Minibinder design against a Mycoplasmopsis bovis BspA family protein

The target is a BspA family leucine-rich repeat surface protein from Mycoplasmopsis bovis, possibly a single domain of it.

Target sequence: VPEHLPKFISSLSEAFENSTQKTPEHLPKFISSLSEAFENSTQKTIENLDKWDTSNINNFEGVFKDASNFNHDISGWNTDSAETMQEMFTGATHFNQNISNWNTSNVTDMTSMFWDATNFNQDL

Starting binder: LSFKKAITKEDKENILDALDFLAQFNPEKADEFKEIAELMKEIPVGEEMEFPSAEDVLEDISSMEEYILSLGELLKEHKANQ

Predicted structure:
Amino acid sequence: VPEHLPKFISSLSEAFENSTQKTPEHLPKFISSLSEAFENSTQKTIENLDKWDTSNINNFEGVFKDASNFNHDISGWNTDSAETMQEMFTGATHFNQNISNWNTSNVTDMTSMFWDATNFNQDL
Amino acid sequence: LSFKKAITKEDKENILDALDFLAQFNPEKADEFKEIAELMKEIPVGEEMEFPSAEDVLEDISSMEEYILSLGELLKEHKANQ
């Protein structure tokens, strides 16, 4: 049995789903996925979210899936490393922020990104 | 179960990141995580200390919390023996 420190979790999947727990001020360096982190969240804005350094995040799948009240300005998120945004705002019925500045050049899956995001009316 | 290892800069950074996250994620134990973080900050890079034996990868927040709390107990023992 190797004697070494374990690798910590790489994903915050479901970490803040259905929860009113405070989000951390900063993302841990070992996190590379936000998949479904805020699925079903009831919050309109989420404390600290705009402070997060997302430059190492490759998986944004379903981050705000069914977050029906969510409408926080996250245009400042760095999406350079993003590989999937599948269902990112699926069911985010109030989301309508301008994210046209996001770099999606490495994104290979945007399936259903805005499915049922009925208020969304922004370019790109 | 535990083993001895000289703590690296990367080890220290990852542990402190985990402690900061856990203190905010689990506010009921925040004071304990903050205490462990202060003790960890006092350990110089290169110092040999005991670490819990664990799987190669911790798969969820609960497992990471258990590991960190176990590490905290070993760290308290380490400081008490100096």

All structures and binding outcomes here come from computation, and none has been measured.

1. p.Phe3Tyr + p.Ile61Ala. Binder Phe3, in strand 1, rests on target Glu3 and His4, while Ile61 in helix 3 grazes target Ile9 and Ala15. Against the reference (the best design so far, here the starting binder), the mutant is predicted to be damaging. Tyr3 hydrogen-bonds to the target His4 backbone, but contacts with target Phe8, Ile9 and Gln21 are lost elsewhere, perhaps because the small alanine loosens the packing.

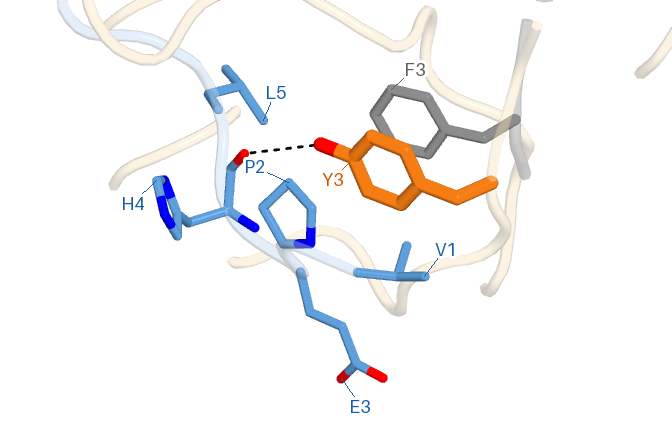
p.Phe3Tyr near target Glu3 and His4, with the old side chain gray, the new one orange and target residues blue. Throughout, dashed lines are the polar contacts of just the one model drawn; the text goes by what most predictions agree on, which may be fewer bonds.

2. p.Phe21Tyr. Binder Phe21, in helix 1, lies against target Leu12, Pro24 and Pro28. This change is predicted to be severely damaging, and no reliable bound arrangement emerges. The nonpolar patch probably leaves the added hydroxyl without room or a partner.

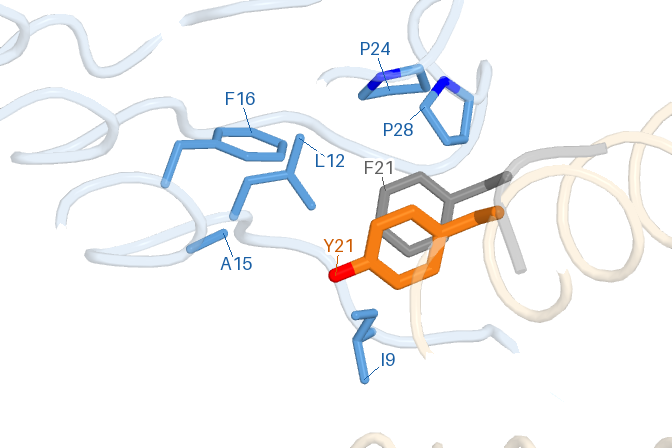
p.Phe21Tyr among target Leu12, Pro24 and Pro28.

3. p.Leu58Ile + p.Ile68Phe. Binder loop residue Leu58 touches target Pro6 and Phe8 and pairs backbones with target Lys7. Ile68 in helix 3 only brushes that Phe8. The pair is predicted to be damaging. Ile58 adds a backbone hydrogen bond to target Ile9 and Phe68 reaches target Phe8, but binder Asn14 loses that ring, possibly through crowding.

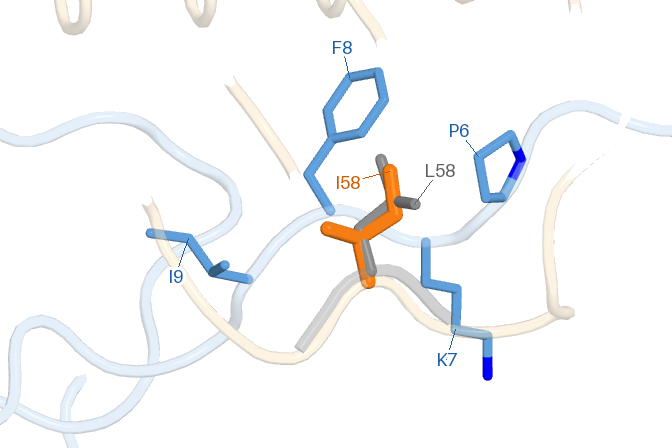
p.Leu58Ile beside target Pro6, Lys7, Phe8 and Ile9.

4. p.Ala54Val. Binder Ala54 sits in a loop against target Pro6. Valine is predicted to be tolerated, with no clear gain, so the reference stays. It makes the same contact, suggesting that the extra bulk fits but finds nothing more to cover.

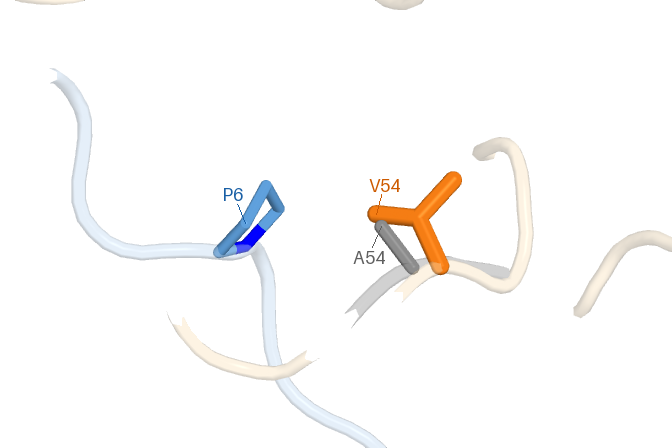
p.Ala54Val next to target Pro6.

5. p.Ser53Leu + p.Asp56Glu. In the binder loop, Ser53 skims target Glu3, while Asp56 touches and hydrogen-bonds to target His4 and pairs backbones with target Lys7. The mutant is predicted to be advantageous and becomes the reference. Glu56 keeps only the backbone bond, Leu53 and binder Phe3 settle on target Pro2, and binder Lys5 meets target Glu3. Nonpolar cover for the proline may outweigh the lost histidine contacts, though neither change is tested alone.

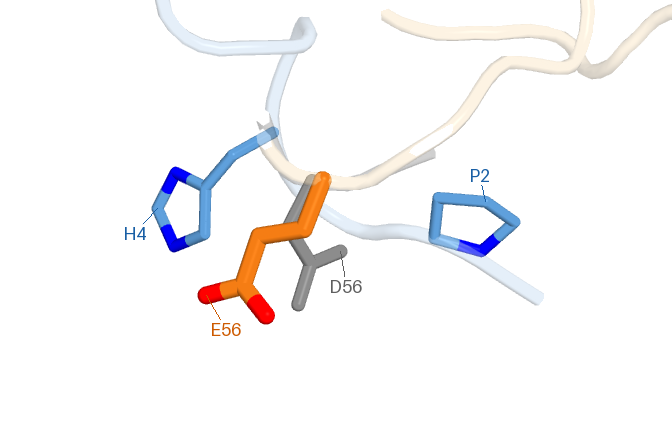
p.Asp56Glu with target Pro2 and His4.

6. p.Asp17Pro + p.Phe51Ile. Binder Asp17, in helix 1, contacts target Pro28 and Phe30 and hydrogen-bonds to the target Lys29 backbone. Phe51 in strand 2 covers target Leu5. Together the changes are predicted to be highly damaging, leaving the complex uncertain. Proline may distort the helix, and isoleucine may cover the leucine less well.

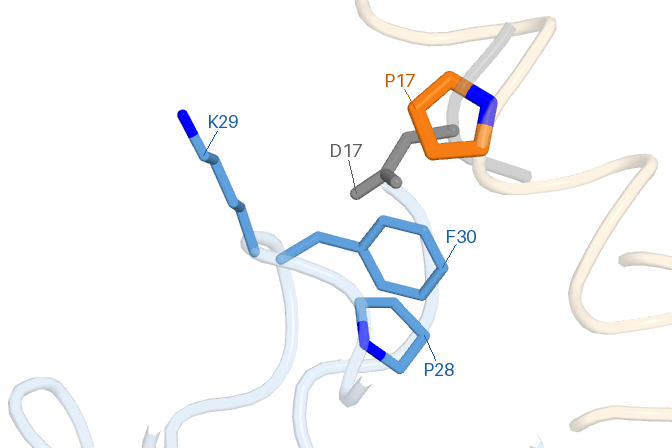
p.Asp17Pro near target Pro28, Lys29 and Phe30.

7. p.Leu58Tyr. The binder's loop leucine contacts target Pro6 and Phe8, and in this reference its backbone bonds to both target Lys7 and Ile9. Tyrosine is predicted to be severely damaging, with no dependable binding mode. A large ring with a polar tip probably fits badly so close to the paired backbones.

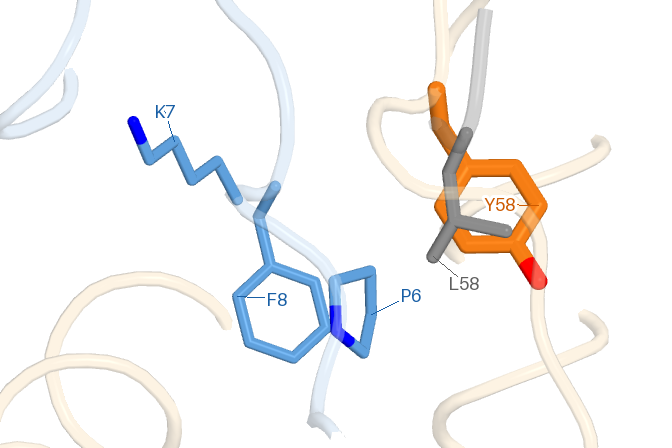
p.Leu58Tyr beside target Pro6, Lys7 and Phe8.

8. p.Leu53Tyr + p.Val57Met. In the binder loop, Leu53 rests on target Pro2 and Val57 just reaches target Lys7. The combination is predicted to be damaging. Met57 lies along the lysine, but Tyr53 holds no stable contact and binder Phe3 also leaves the proline. Uncovering target Pro2 is a plausible cost.

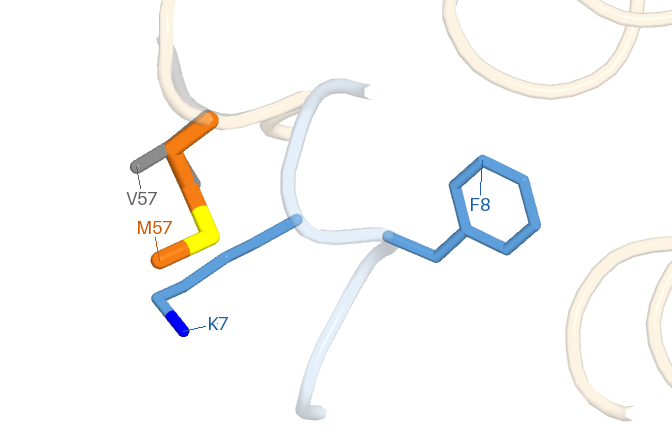
p.Val57Met near target Lys7 and Phe8.

9. p.Glu56Asp + p.Leu58Phe. Both binder loop residues pair backbones with target Lys7, and Leu58 also bonds to target Ile9 and touches target Pro6 and Phe8. This mutant is predicted to be damaging. Asp56 keeps its bond, but Phe58 loses the one to target Ile9, and binder Ala54 leaves target Pro6. The larger ring may displace the loop.

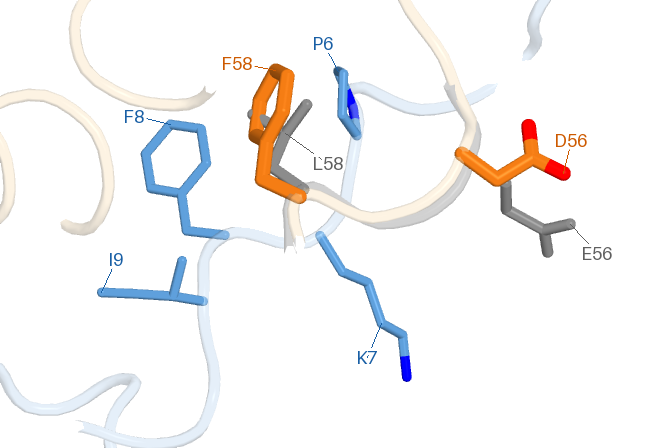
p.Glu56Asp and p.Leu58Phe along target Pro6, Lys7, Phe8 and Ile9.

10. p.Ile15Asn + p.Ile68Glu. Binder Ile15, in helix 1, contacts target Leu5 and Phe8, and Ile68 in helix 3 sits at the edge of that ring. The changes are predicted to be very damaging, and no convincing complex forms. Polar side chains probably suit neither this oily surface nor the binder's own core.

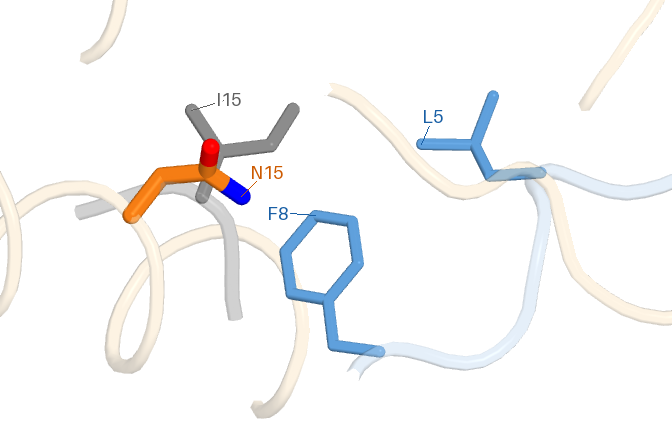
p.Ile15Asn, laid onto the reference's pose, near target Leu5 and Phe8.

11. p.Phe3Tyr + p.Leu58Phe. Binder Phe3 in strand 1 now touches target Pro2, while loop residue Leu58 holds the target stretch from Pro6 to Ile9. The result is predicted to be damaging. Tyr3 adds contact with target Val1, but the bond to target Ile9 and binder Ala54's contact with target Pro6 disappear. The same losses in mutant 9 point toward Phe58.

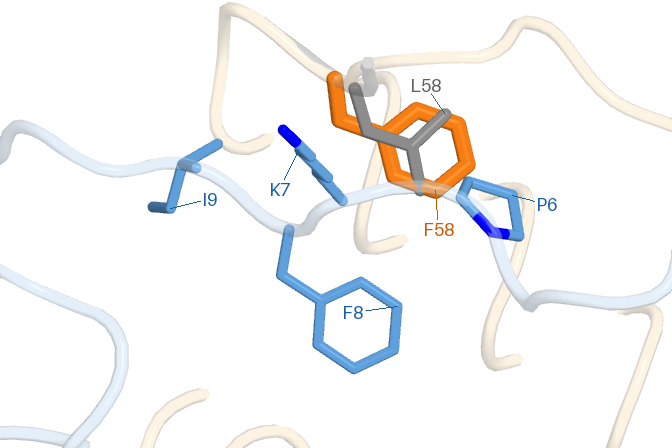
p.Leu58Phe beside target Pro6, Lys7, Phe8 and Ile9.

12. p.Phe25Arg + p.Pro27Glu. Binder Phe25, in helix 1, touches target Ala15, Phe16 and Gln21, with a backbone hydrogen bond to the glutamine. Pro27 in helix 2 has no lasting target contact. The pair is predicted to be advantageous and is carried forward as the reference. Arg25 hydrogen-bonds to the target Ala15 backbone and still touches target Gln21, Glu27 grazes target Thr20 and Lys22, and binder Glu13 forms a salt bridge with target Lys29. This partly polar region may prefer a long hydrogen-bond donor, although either change could be responsible.

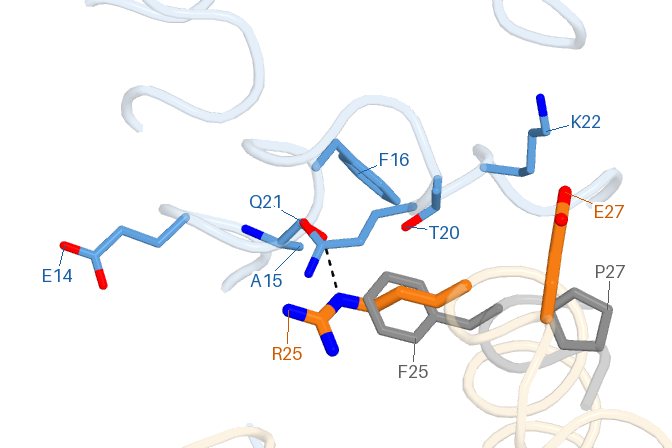
p.Phe25Arg and p.Pro27Glu near target Ala15, Thr20, Gln21 and Lys22.

13. p.Asn14Tyr + p.Phe21Tyr. In binder helix 1, Asn14 touches target Phe8 and Phe30, and Phe21 contacts target Leu12, Ala15, Phe16 and Pro24. The mutant is predicted to be strongly damaging. Tyr14 gains hydrogen bonds to the backbone of target Pro6 and Phe8, but Tyr21 shifts from target Ala15 and Phe16 toward Pro28, and the salt bridge to target Lys29 goes. Mutant 2 makes Tyr21 the likelier cause.

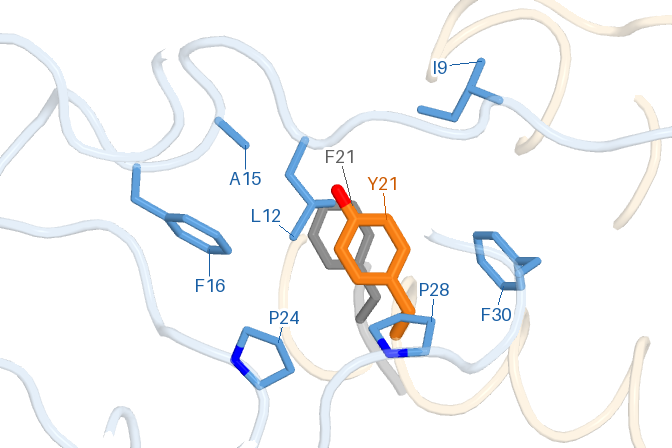
p.Phe21Tyr among target Leu12, Ala15, Phe16, Pro24 and Pro28.

14. p.Asp17Asn + p.Glu56Asp. Binder Asp17 in helix 1 touches target Pro28 and bonds to the target Lys29 backbone, while loop residue Glu56 pairs backbones with target Lys7. These conservative changes are predicted to be severely damaging. Asp56 keeps its bond, but Asn17 touches only target Phe30, and binder Phe21 loses target Ala15 and Phe16. The carboxylate at 17 may help anchor the helix by accepting a backbone hydrogen bond.

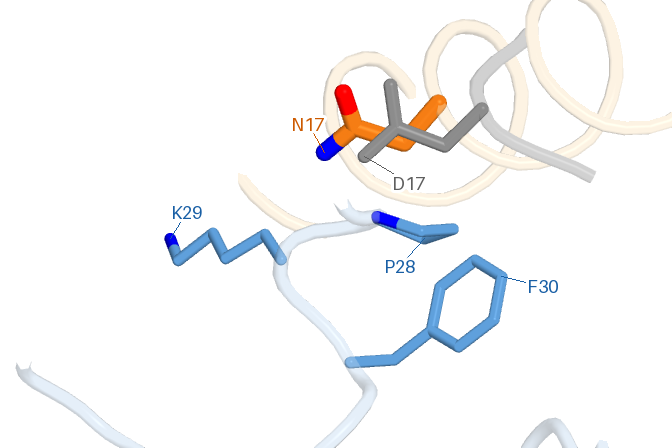
p.Asp17Asn near target Pro28, Lys29 and Phe30.

15. p.Leu1Met. Leu1, at the binder's N-terminus, makes no persistent contact with the target. Methionine is predicted to be highly damaging. It makes no lasting contact either, so the contacts do not explain this outcome.

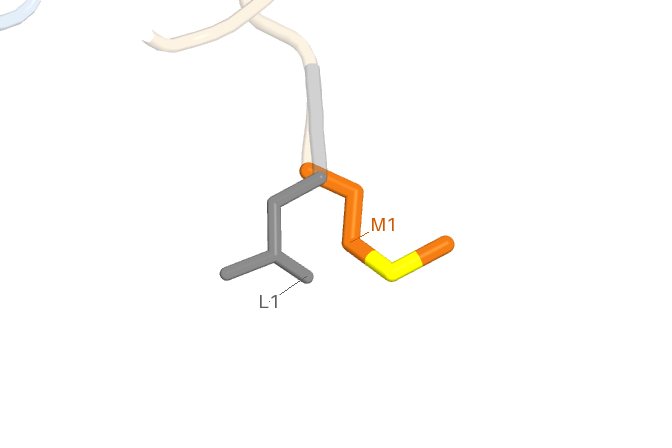
p.Leu1Met, with no target residue close enough to draw.

16. p.Tyr67Lys. Binder Tyr67, in helix 3, lies on target Pro6 and Phe8. The change is predicted to be very damaging, and the binder has no well-defined placement. A flexible, charged side chain is probably a poor substitute for a flat ring against these nonpolar residues.

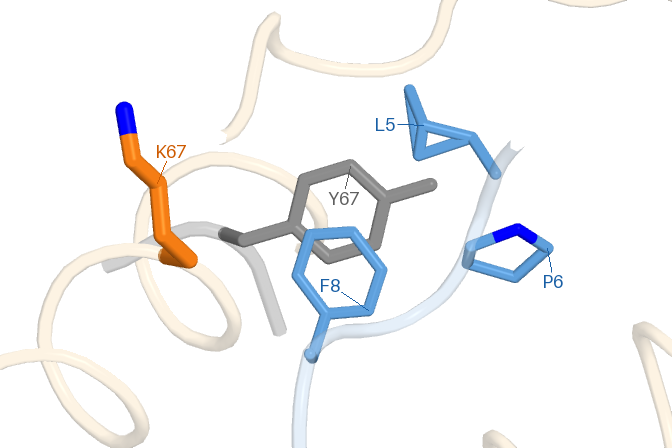
p.Tyr67Lys near target Leu5, Pro6 and Phe8.

17. p.Val57Glu. Binder loop residue Val57 makes only glancing contact with target Lys7. Glutamate is predicted to be advantageous, and this mutant becomes the reference. Glu57 lies against the lysine, binder Ile61 reaches target Ile9, and binder Arg25 pairs backbones with target Lys22. No salt bridge to Lys7 appears, but opposite charge may help, since neutral Met57 made similar contact in the damaging mutant 8.

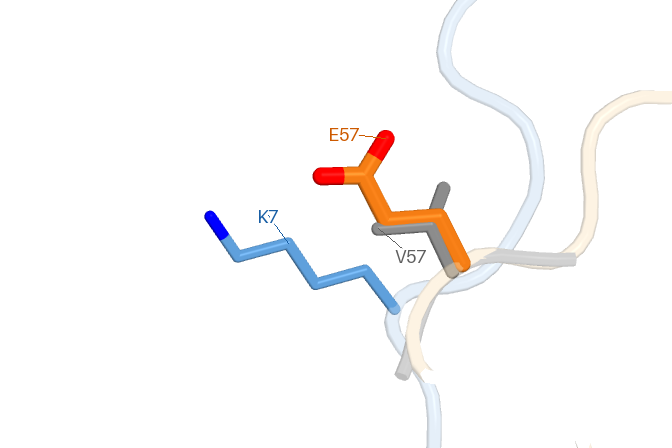
p.Val57Glu next to target Lys7.

18. p.Lys5Glu + p.Gln24Trp. Binder Lys5 in strand 1 touches target Glu3. Gln24 in helix 1 rests on target Pro24 and hydrogen-bonds to the target Glu25 backbone. The combination is predicted to be strongly damaging. Glu5 nearly loses contact, possibly through charge repulsion. Trp24 spreads over target Phe16, Lys22, Thr23 and Pro24, but the hydrogen bond goes, and the bulky ring seems to displace binder Phe21.

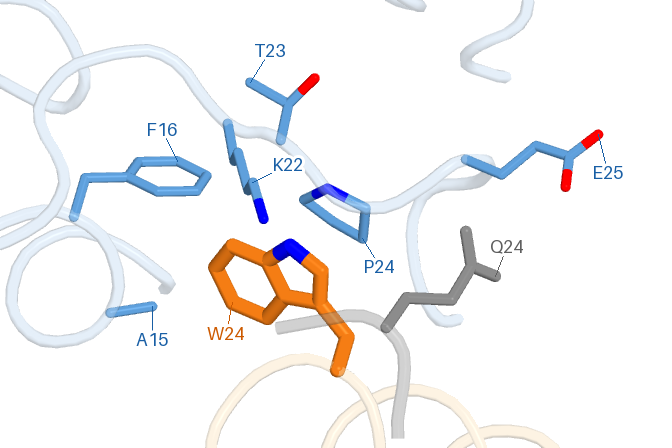
p.Gln24Trp near target Phe16, Lys22, Thr23, Pro24 and Glu25.

19. p.Lys5Arg + p.Arg25Gln. Binder Lys5 in strand 1 contacts target Glu3, while Arg25 in helix 1 touches target Gln21 and bonds to the backbone of target Ala15 and Lys22. This mutant is predicted to be severely damaging. Arg5 moves to target His4, binder Phe3 and Leu53 leave target Pro2, and Gln25 merely brushes target Phe16 and Lys22. Glutamine may be too short to replace arginine, though both sites lose contacts.

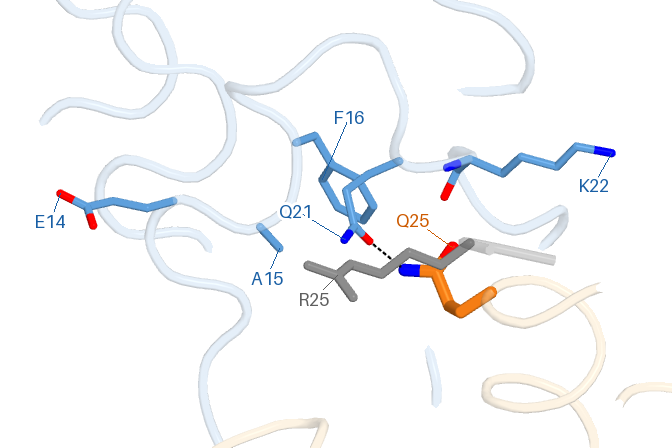
p.Arg25Gln near target Ala15, Phe16, Gln21 and Lys22.

The best design is mutant 17, carrying p.Phe25Arg + p.Pro27Glu + p.Ser53Leu + p.Asp56Glu + p.Val57Glu. It is predicted to be far better than the starting binder, and its interface is modelled with confidence.

Final binder: LSFKKAITKEDKENILDALDFLAQRNEEKADEFKEIAELMKEIPVGEEMEFPLAEEELEDISSMEEYILSLGELLKEHKANQ

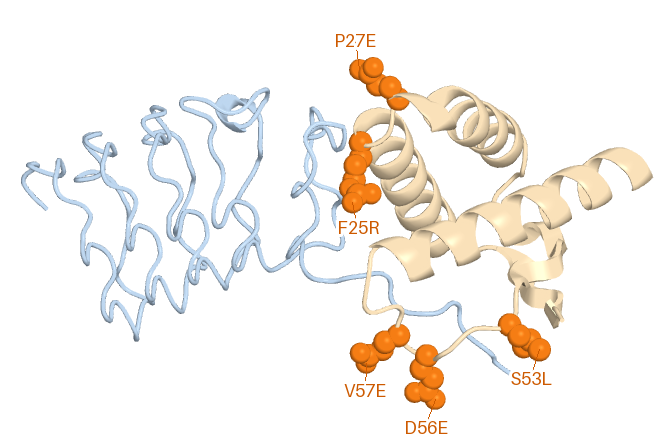
The final complex, with the target pale blue, the binder pale orange and side chains that differ from the start as orange spheres.

The predictions favor a binder that covers the target's nonpolar loop residues with closely fitting side chains. Binder Ile15, Ala18, Phe51, Leu58, Met64 and Tyr67 surround target Leu5, Pro6, Phe8, Ile9 and Phe30. Binder Phe21 sits among target Leu12, Phe16, Pro24 and Pro28, while binder Phe3 and Leu53 cover target Pro2. Binder position 54 accepts alanine or valine.

Around these patches, the predictions favor hydrogen bonds to the target backbone, made by binder Asp17, Gln24 and Arg25 and by the main chain at 56 and 58. They also favor glutamate at binder position 57, beside target Lys7.

Single changes argue against tyrosine at binder positions 21 and 58, lysine at 67 and, for no evident reason, methionine at 1. Paired changes suggest, less firmly, avoiding polar residues at 15 and 68, phenylalanine at 58, and replacements that give up the hydrogen bonds at 17, 24 or 25.